Designing a minibinder against a Medicago truncatula OTU domain

How can a small helical protein grip a surface made largely of nonpolar strands and proline-rich loops? It has to cover greasy side chains while accommodating exposed backbone groups and scattered charges. That is the problem posed by this site on an OTU domain-containing protein from Medicago truncatula.

Target sequence: MIMRPYIEDIVNVRGDGNCGFWVIARHLGMDEDSHVLVRNSLIIELKNHKSDYLPIYGTKRRFKLILDGLHPPTSRSGIAPVDKWLTTPDMGHIIATCYNRAVVLLTLPKIGICETYFPIRSASPLKPHSNIMCLCLIPGHFLHVLLKEDSLLPPPCKERMNHKIGEAEK

Starting binder, 72 residues: QNEEVELYAFAVFLALILQNLEKSGGGFTEEQKERIRDFIDEVAELLKDFSEKKELQEEIKEIMEKIKKYLN

The two are predicted to dock like this:
């Protein structure tokens, strides 16, 4: 693979509107069809630790929208509706915290900025490259990316800097 | 395996490099700059073999030109 200096592997996942959660499941070593298990773990994290996330999201309405988006689509056939897709930065913090691993978003300039999401409740420093879960956001889809240990990383998300628990962000 | 997936991988990682250069003002080590130069050269050579997604290829080329300005 041409990306060898920075990227160990890139894998396309199922393009059924659950692809972001498929990418997370793949980083966790889960088998196919595990997006529901990932979604449920994130729902539990968000519900059990609401007071940690409300300051990040600002309003109860935004918290509810994020929570609703984590629930699996009601129909198992077809492409999941857009309101069921993984969203960043909002879900990046939940994923990082739930699994105690850094989450890296890579994307195109036309879509957004590249960011790193750290757990909001765990002690830093996590080793930056250890167990990183990298997602690549392209138009309408997420790709699974495995970064090399010495790859470049995006800067931390600004929302994390305002709401970190137990450490100072540098 | 898919050419489209590979093109997107080039684009997003080049975007990451550019984003880091823009924030740091080009404060990378000489080793890091050389790795970036090697990567850019490899992408430029491989783009010659791609015939699809010309808009994406142009986006990749635009990002590479911006990166080159920081490496001078």
């Amino acid at each position: 693979m041409i990306m060898r200096p920075y990227i160990e592997d890139i894998v396309n996942v199922r393009g059924d509107g659950n692809c972001g959660f498929w990418v997370i499941a793949r980083h966790l070593g889960m088998d196919e069809d595990s997006h529901v298990l990932v979604r449920n773990s994130l729902i539990i994290e968000l519900k059990n630790h609401k007071s940690d996330y409300l300051p990040i999201y600002g309003t109860k309405r935004r918290f509810k929208l994020i929570l609703d988006g984590l629930h699996p689509p009601t129909s198992r056939s077809g492409i999941a509706p857009v309101d069921k897709w993984l969203t960043t930065p909002d879900m990046g913090h939940i994923i990082a915290t739930c699994y105690n691993r850094a989450v890296v978003l890579l994307t195109l300039p036309k879509i957004g900025i590249c960011e790193t999401y750290f757990p909001i409740r765990s002690a830093s420093p996590l080793k930056p490259h250890s167990n990183i879960m990298c997602l690549c956001l392209i138009p309408g889809h997420f790709l699974h990316v495995l970064l090399k240990e010495d790859s470049l990383l995006p800067p931390p998300c600004k929302e994390r800097m305002n709401h970190k628990i137990g450490e100072a962000e540098k | 395996q898919n050419e489209e997936v590979e093109l997107y991988a080039f684009a997003v990682f080049l975007a990451l490099i550019l984003q880091n250069l823009e924030k740091s003002g080009g404060g990378f080590t000489e080793e890091q700059k050389e790795r970036i130069r090697d990567f850019i050269d490899e992408v430029a050579e491989l783009l010659k073999d791609f015939s699809e997604k010309k808009e994406l290829q142009e986006e990749i080329k635009e990002i590479m030109e911006k990166i080159k300005k920081y490496l001078n």

Structures and outcomes alike are computed, so every verdict on binding is a prediction, never a measurement. All mutations are in the binder. Each variant is made from and compared with the current lead, initially the starting design.

1. What do V12→H and I17→W do in the first helix? The pair is predicted to be very harmful, and no reliable bound structure emerges. V12 sits against target L106, T107, L108 and C136, while I17 only grazes target L152. A polar ring may fit poorly among the neighbors of V12, but the bulky tryptophan could also be responsible.

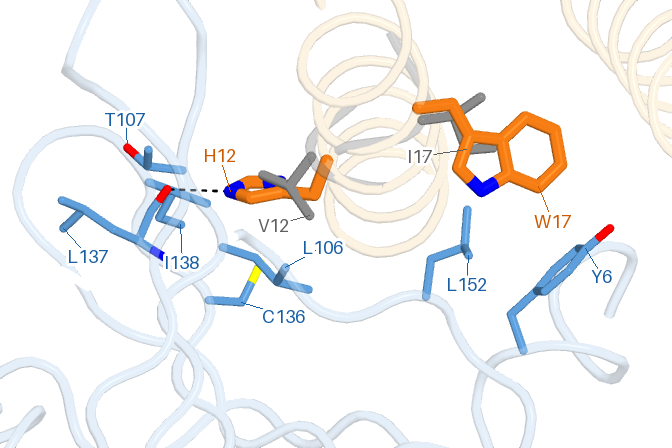
V12→H and I17→W near target L106, C136 and L152, with old side chains gray, new ones orange and target residues blue. These views use one predicted model apiece and draw its polar contacts as dashes; the text counts only contacts that most of the models share.

2. How does E42→F fare in the second helix? It is predicted to improve binding and becomes the current lead. Glutamate lies against target I2, whereas phenylalanine rests on target R4, plausibly because an aromatic face suits arginine's flat tip and hydrocarbon stem. Elsewhere, contacts shift, and binder N20 gains a hydrogen bond to the backbone of target L153.

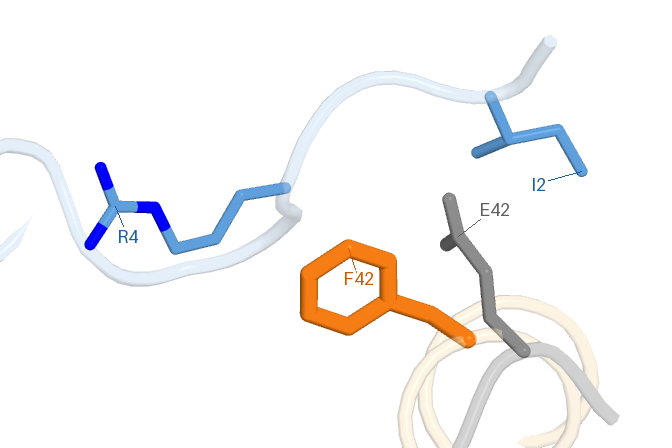
E42→F with target I2 and R4.

3. What follows from A15→K with Q19→F? Binding is predicted to be severely impaired, with no dependable placement of the binder. In the lead, A15 touches target P109 and Q19 hydrogen-bonds to the backbone of target C114. Phenylalanine's side chain cannot make that bond, and lysine brings charge to a nonpolar spot. Either could matter.

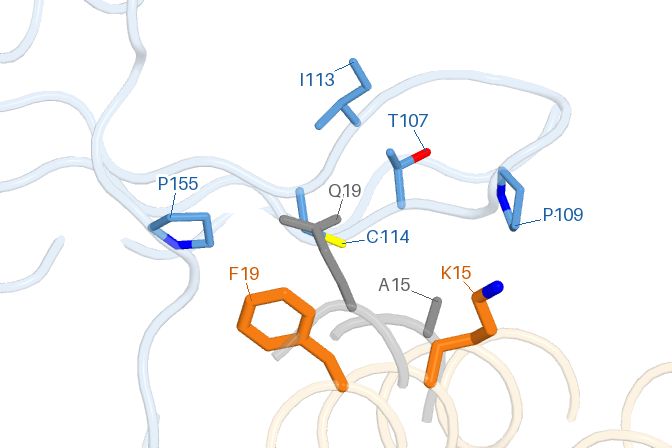
A15→K and Q19→F near target P109, I113 and C114.

4. Can F10→I serve in the first helix? This mutation is predicted to be harmful. The phenylalanine spans target R4, I7 and I10, but its replacement meets target M3 instead, and several other contacts rearrange. Both side chains are nonpolar, so the ring's breadth probably counts.

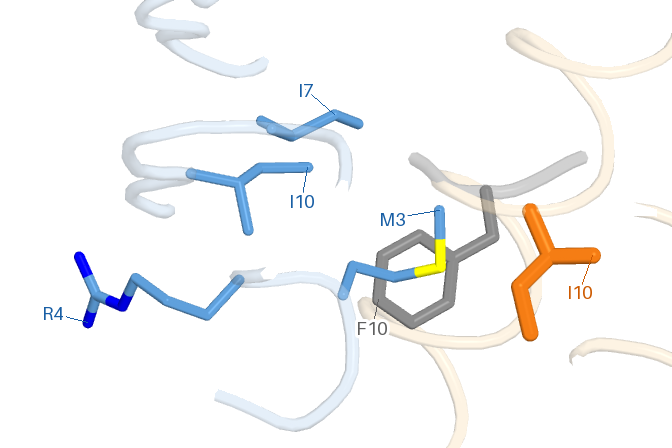
F10→I among target M3, R4, I7 and I10.

5. What about D38→E and F39→N in the second helix? Together they are predicted to impair binding. Neither acid at position 38 holds a steady contact. F39 covers target P5 and Y6, while asparagine keeps only P5. Losing the aromatic contact is a likely cost, though this variant cannot separate the mutations.

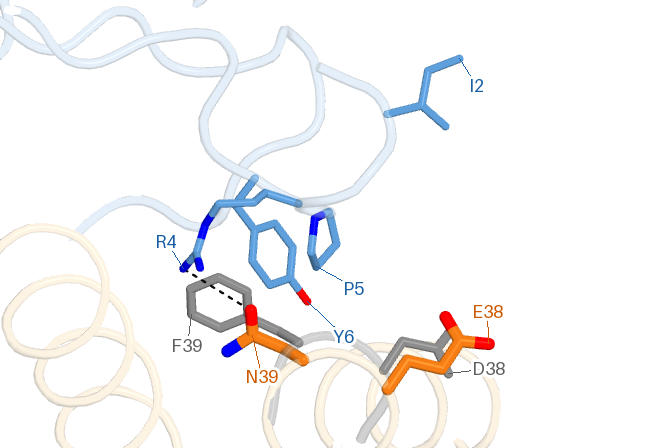
D38→E and F39→N near target P5 and Y6.

6. How do V5→R and K23→S affect the first helix? The combination is predicted to be harmful. Arginine retains valine's partners, target N12 and L143, but serine gives up lysine's contact with target P155. The cause could be charge beside a leucine, a side chain too short for the proline, or both.

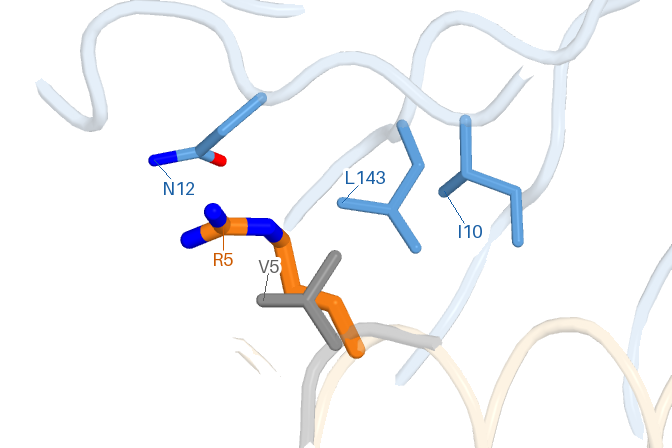
V5→R with target I10, N12 and L143.

7. What happens with V12→A and A15→L? The pair is predicted to be helpful, and both mutations enter the current lead. Alanine keeps target L106 and T107 but lets go of L108 and C136. Leucine at 15 extends from target P109 to L108 and C114, and binder Q19 now also meets target I113. Shifting nonpolar bulk one turn along the helix may fit the surface better, but neither mutation can be credited alone.

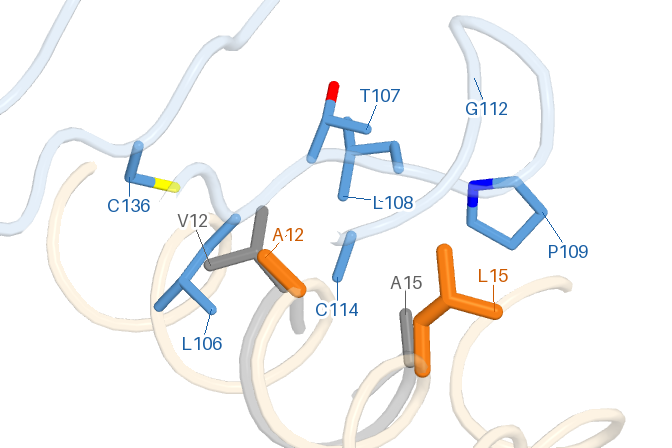
V12→A and A15→L beside target L106, T107, L108, P109 and C114.

8. Where do A12→P and L16→R take the design? They are predicted to impair binding greatly, leaving no trustworthy model of the complex. A12 lies on target L106 and T107, and L16 nestles among target L106, C114, L152, L153 and P154. Proline tends to disrupt a helix, and arginine would put charge into a greasy patch, so both are suspects.

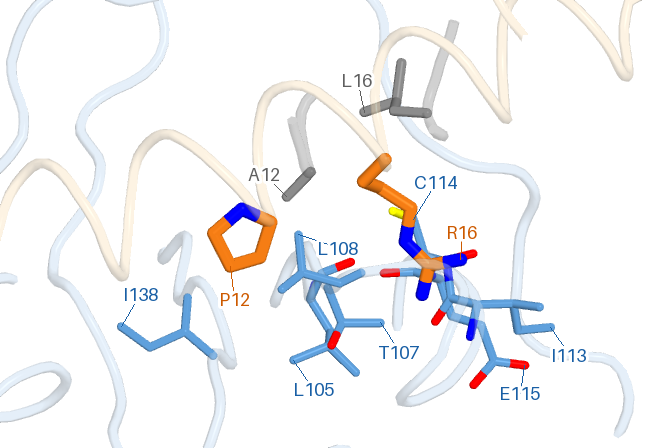
A12→P and L16→R overlaid on the earlier design's pose, near target T107, L108 and C114.

9. What is the effect of F13→Y with Q19→M? This variant is predicted to be harmful. Tyrosine keeps target Y6, I7 and L147, adding S151 and a hydrogen bond to the L152 backbone. Methionine keeps target I113 and C114 and reaches P155, but forfeits the bond to the C114 backbone. Binder L16 and K23 also lose contacts. The new hydrogen bond apparently does not offset the other changes.

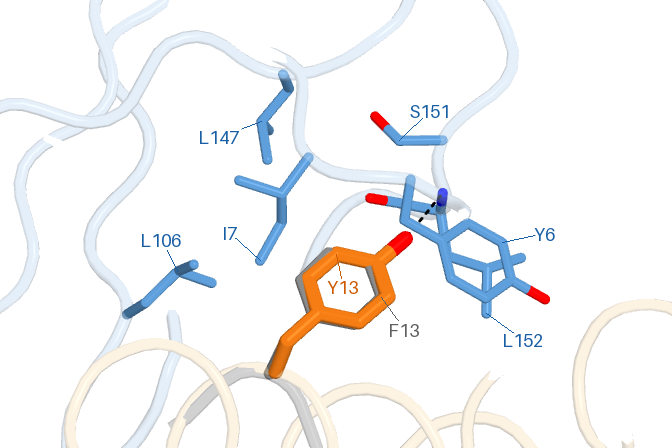
F13→Y among target Y6, I7, L147, S151 and L152.

10. How is L16→W received? It is predicted to impair binding. Tryptophan keeps all of leucine's partners and adds target P155, but binder K23 loses that same proline and binder N20 loses its bond to the target L153 backbone. The large ring seems to displace its neighbors from this loop.

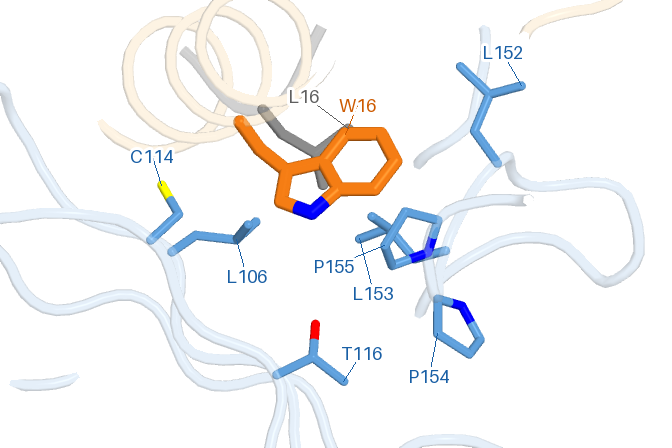
L16→W among target L106, C114 and L152 to P155.

11. What does D38→E do alone? It is predicted to be harmless, and the lead is unchanged. Either acid only brushes target P5, so the extra length has little to act on. This points to F39→N as the problem in variant 5, although the lead has changed since then.

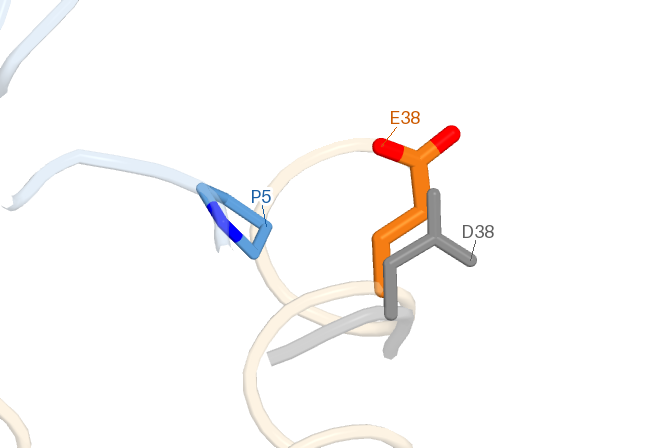
D38→E beside target P5.

12. What comes of L16→A together with E59→I in the third helix? Binding is predicted to improve, and the current lead takes both. Alanine retains only target C114 and P154, while binder F13 gains target L152 and binder N20 gains target P155. Isoleucine touches target P109 as glutamate did, now with a wholly nonpolar side chain. Closer seating of the first helix, a better match to the proline, or both could explain the gain.

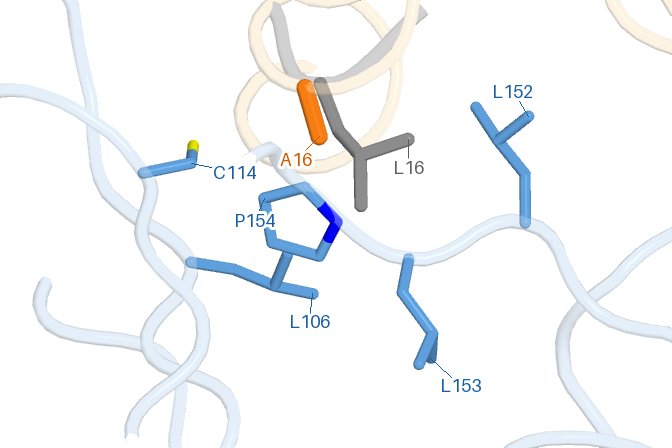
L16→A with target L106, C114, L152, L153 and P154.

13. How do A12→Y and I17→T perform? They are predicted to be severely harmful, and the binder finds no convincing position. In the lead, A12 meets target L106 and T107, and I17 meets target L152. Tyrosine may be too large to lie against this strand and loop, while threonine offers the leucine less nonpolar surface.

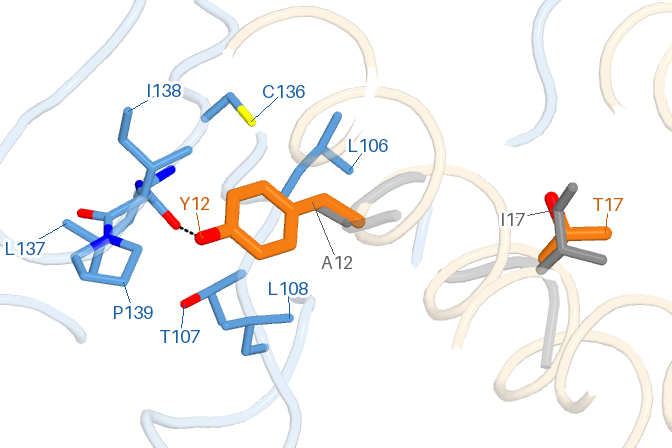
A12→Y and I17→T, with target L106, T107, L108, C136 and I138.

14. What results from K23→E plus D38→E? Predicted binding is about the same, and neither is kept. Glutamate at 23 rests on target P155 as lysine does, and position 38 still only skims target P5. The proline contact probably relies on the side chain's hydrocarbon stem more than its charge.

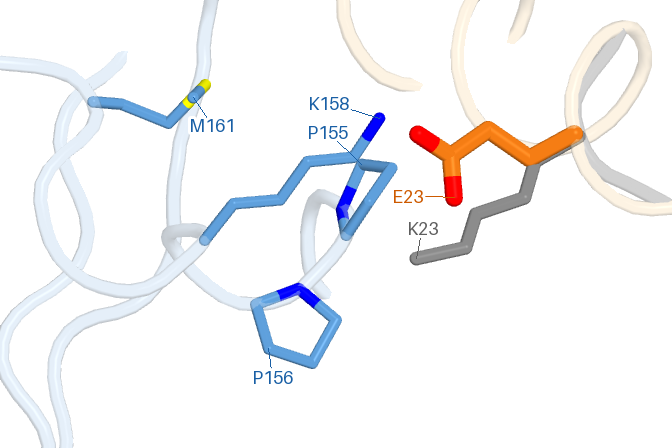
K23→E near target P155, P156 and K158.

15. What does N20→R bring to the first helix? The mutation is predicted to be harmless but no help, so asparagine stays. Arginine preserves contacts with target L152 and P155 and the hydrogen bond to the L153 backbone, and also leans on L153 and P154. The shared bond may matter more than the added coverage.

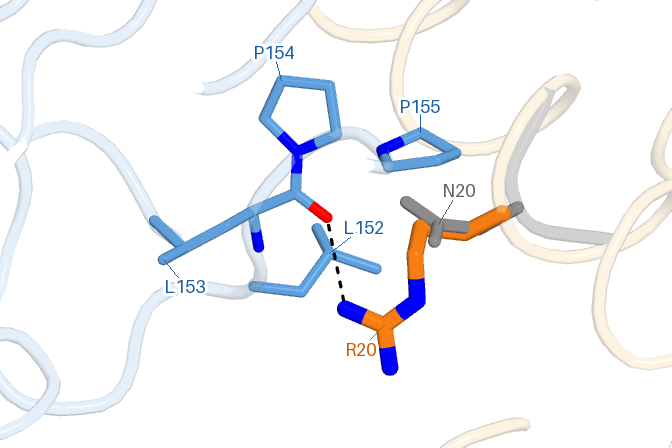
N20→R along target L152 to P155.

16. And K23→E by itself? It too is predicted to leave binding essentially unchanged, and is not adopted. Glutamate keeps target P155 and here forms a salt bridge with target K158. Such a bridge, if exposed to water, may add little.

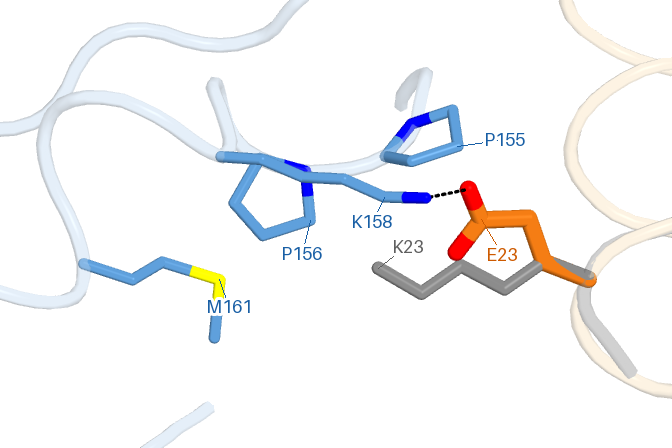
K23→E with target P155 and K158.

17. What do A12→M and E55→D do? The pair is predicted to impair binding sharply. Methionine reaches beyond target L106 and T107 to L108, C136 and I138, but binder Y8 loses target P139 and binder I36 loses its backbone hydrogen bond to target Y6. In the third helix, the shorter aspartate drops glutamate's salt bridge with target K110. Crowding at 12 and the lost bridge are both plausible causes.

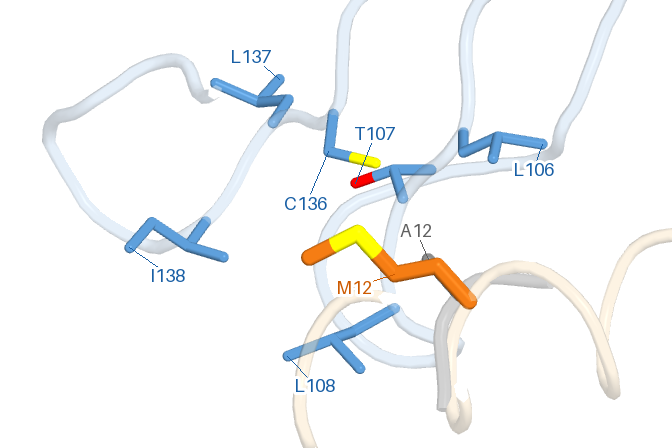
A12→M among target L106, L108, C136 and I138.

The best design overall is variant 12, carrying V12→A, A15→L, L16→A, E42→F and E59→I. It is predicted to bind far better than the starting design, with a confidently modelled interface.

Final sequence: QNEEVELYAFAAFLLAILQNLEKSGGGFTEEQKERIRDFIDFVAELLKDFSEKKELQEIIKEIMEKIKKYLN

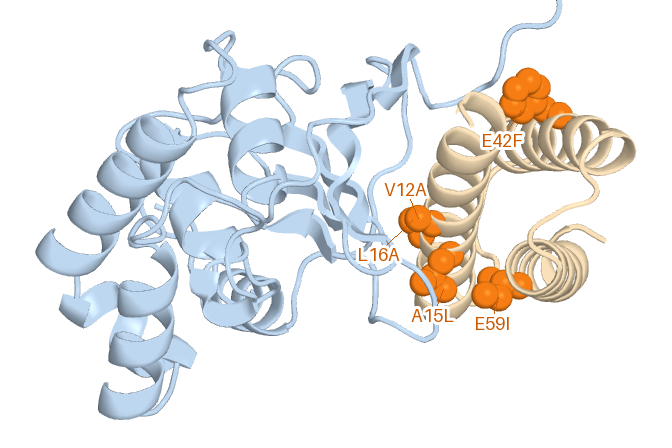
The final complex, with the target pale blue, the binder pale orange and side chains that differ from the start as orange spheres.

What does this target want from a binder? The predictions favor a first helix with small residues at 12 and 16 and leucine at 15, facing target L106 to P109 and C114. They favor phenylalanines at binder 10, 13, 39 and 42 over the target's N-terminal loop, and isoleucine at 59 against target P109. Binder Q19 and N20 supply hydrogen bonds to the target backbone, and R35 and E55 pair with target D150 and K110. Positions 20, 23 and 38 tolerate some polar alternatives.

The predictions argue against tryptophan at 16, isoleucine at 10 and, less directly, asparagine at 39. Bulk or proline at 12, charge at 15 or 16, and nonpolar replacements for Q19 also look unfavorable, though these appear only in paired mutations. Throughout, extra contacts alone do not ensure better predicted binding.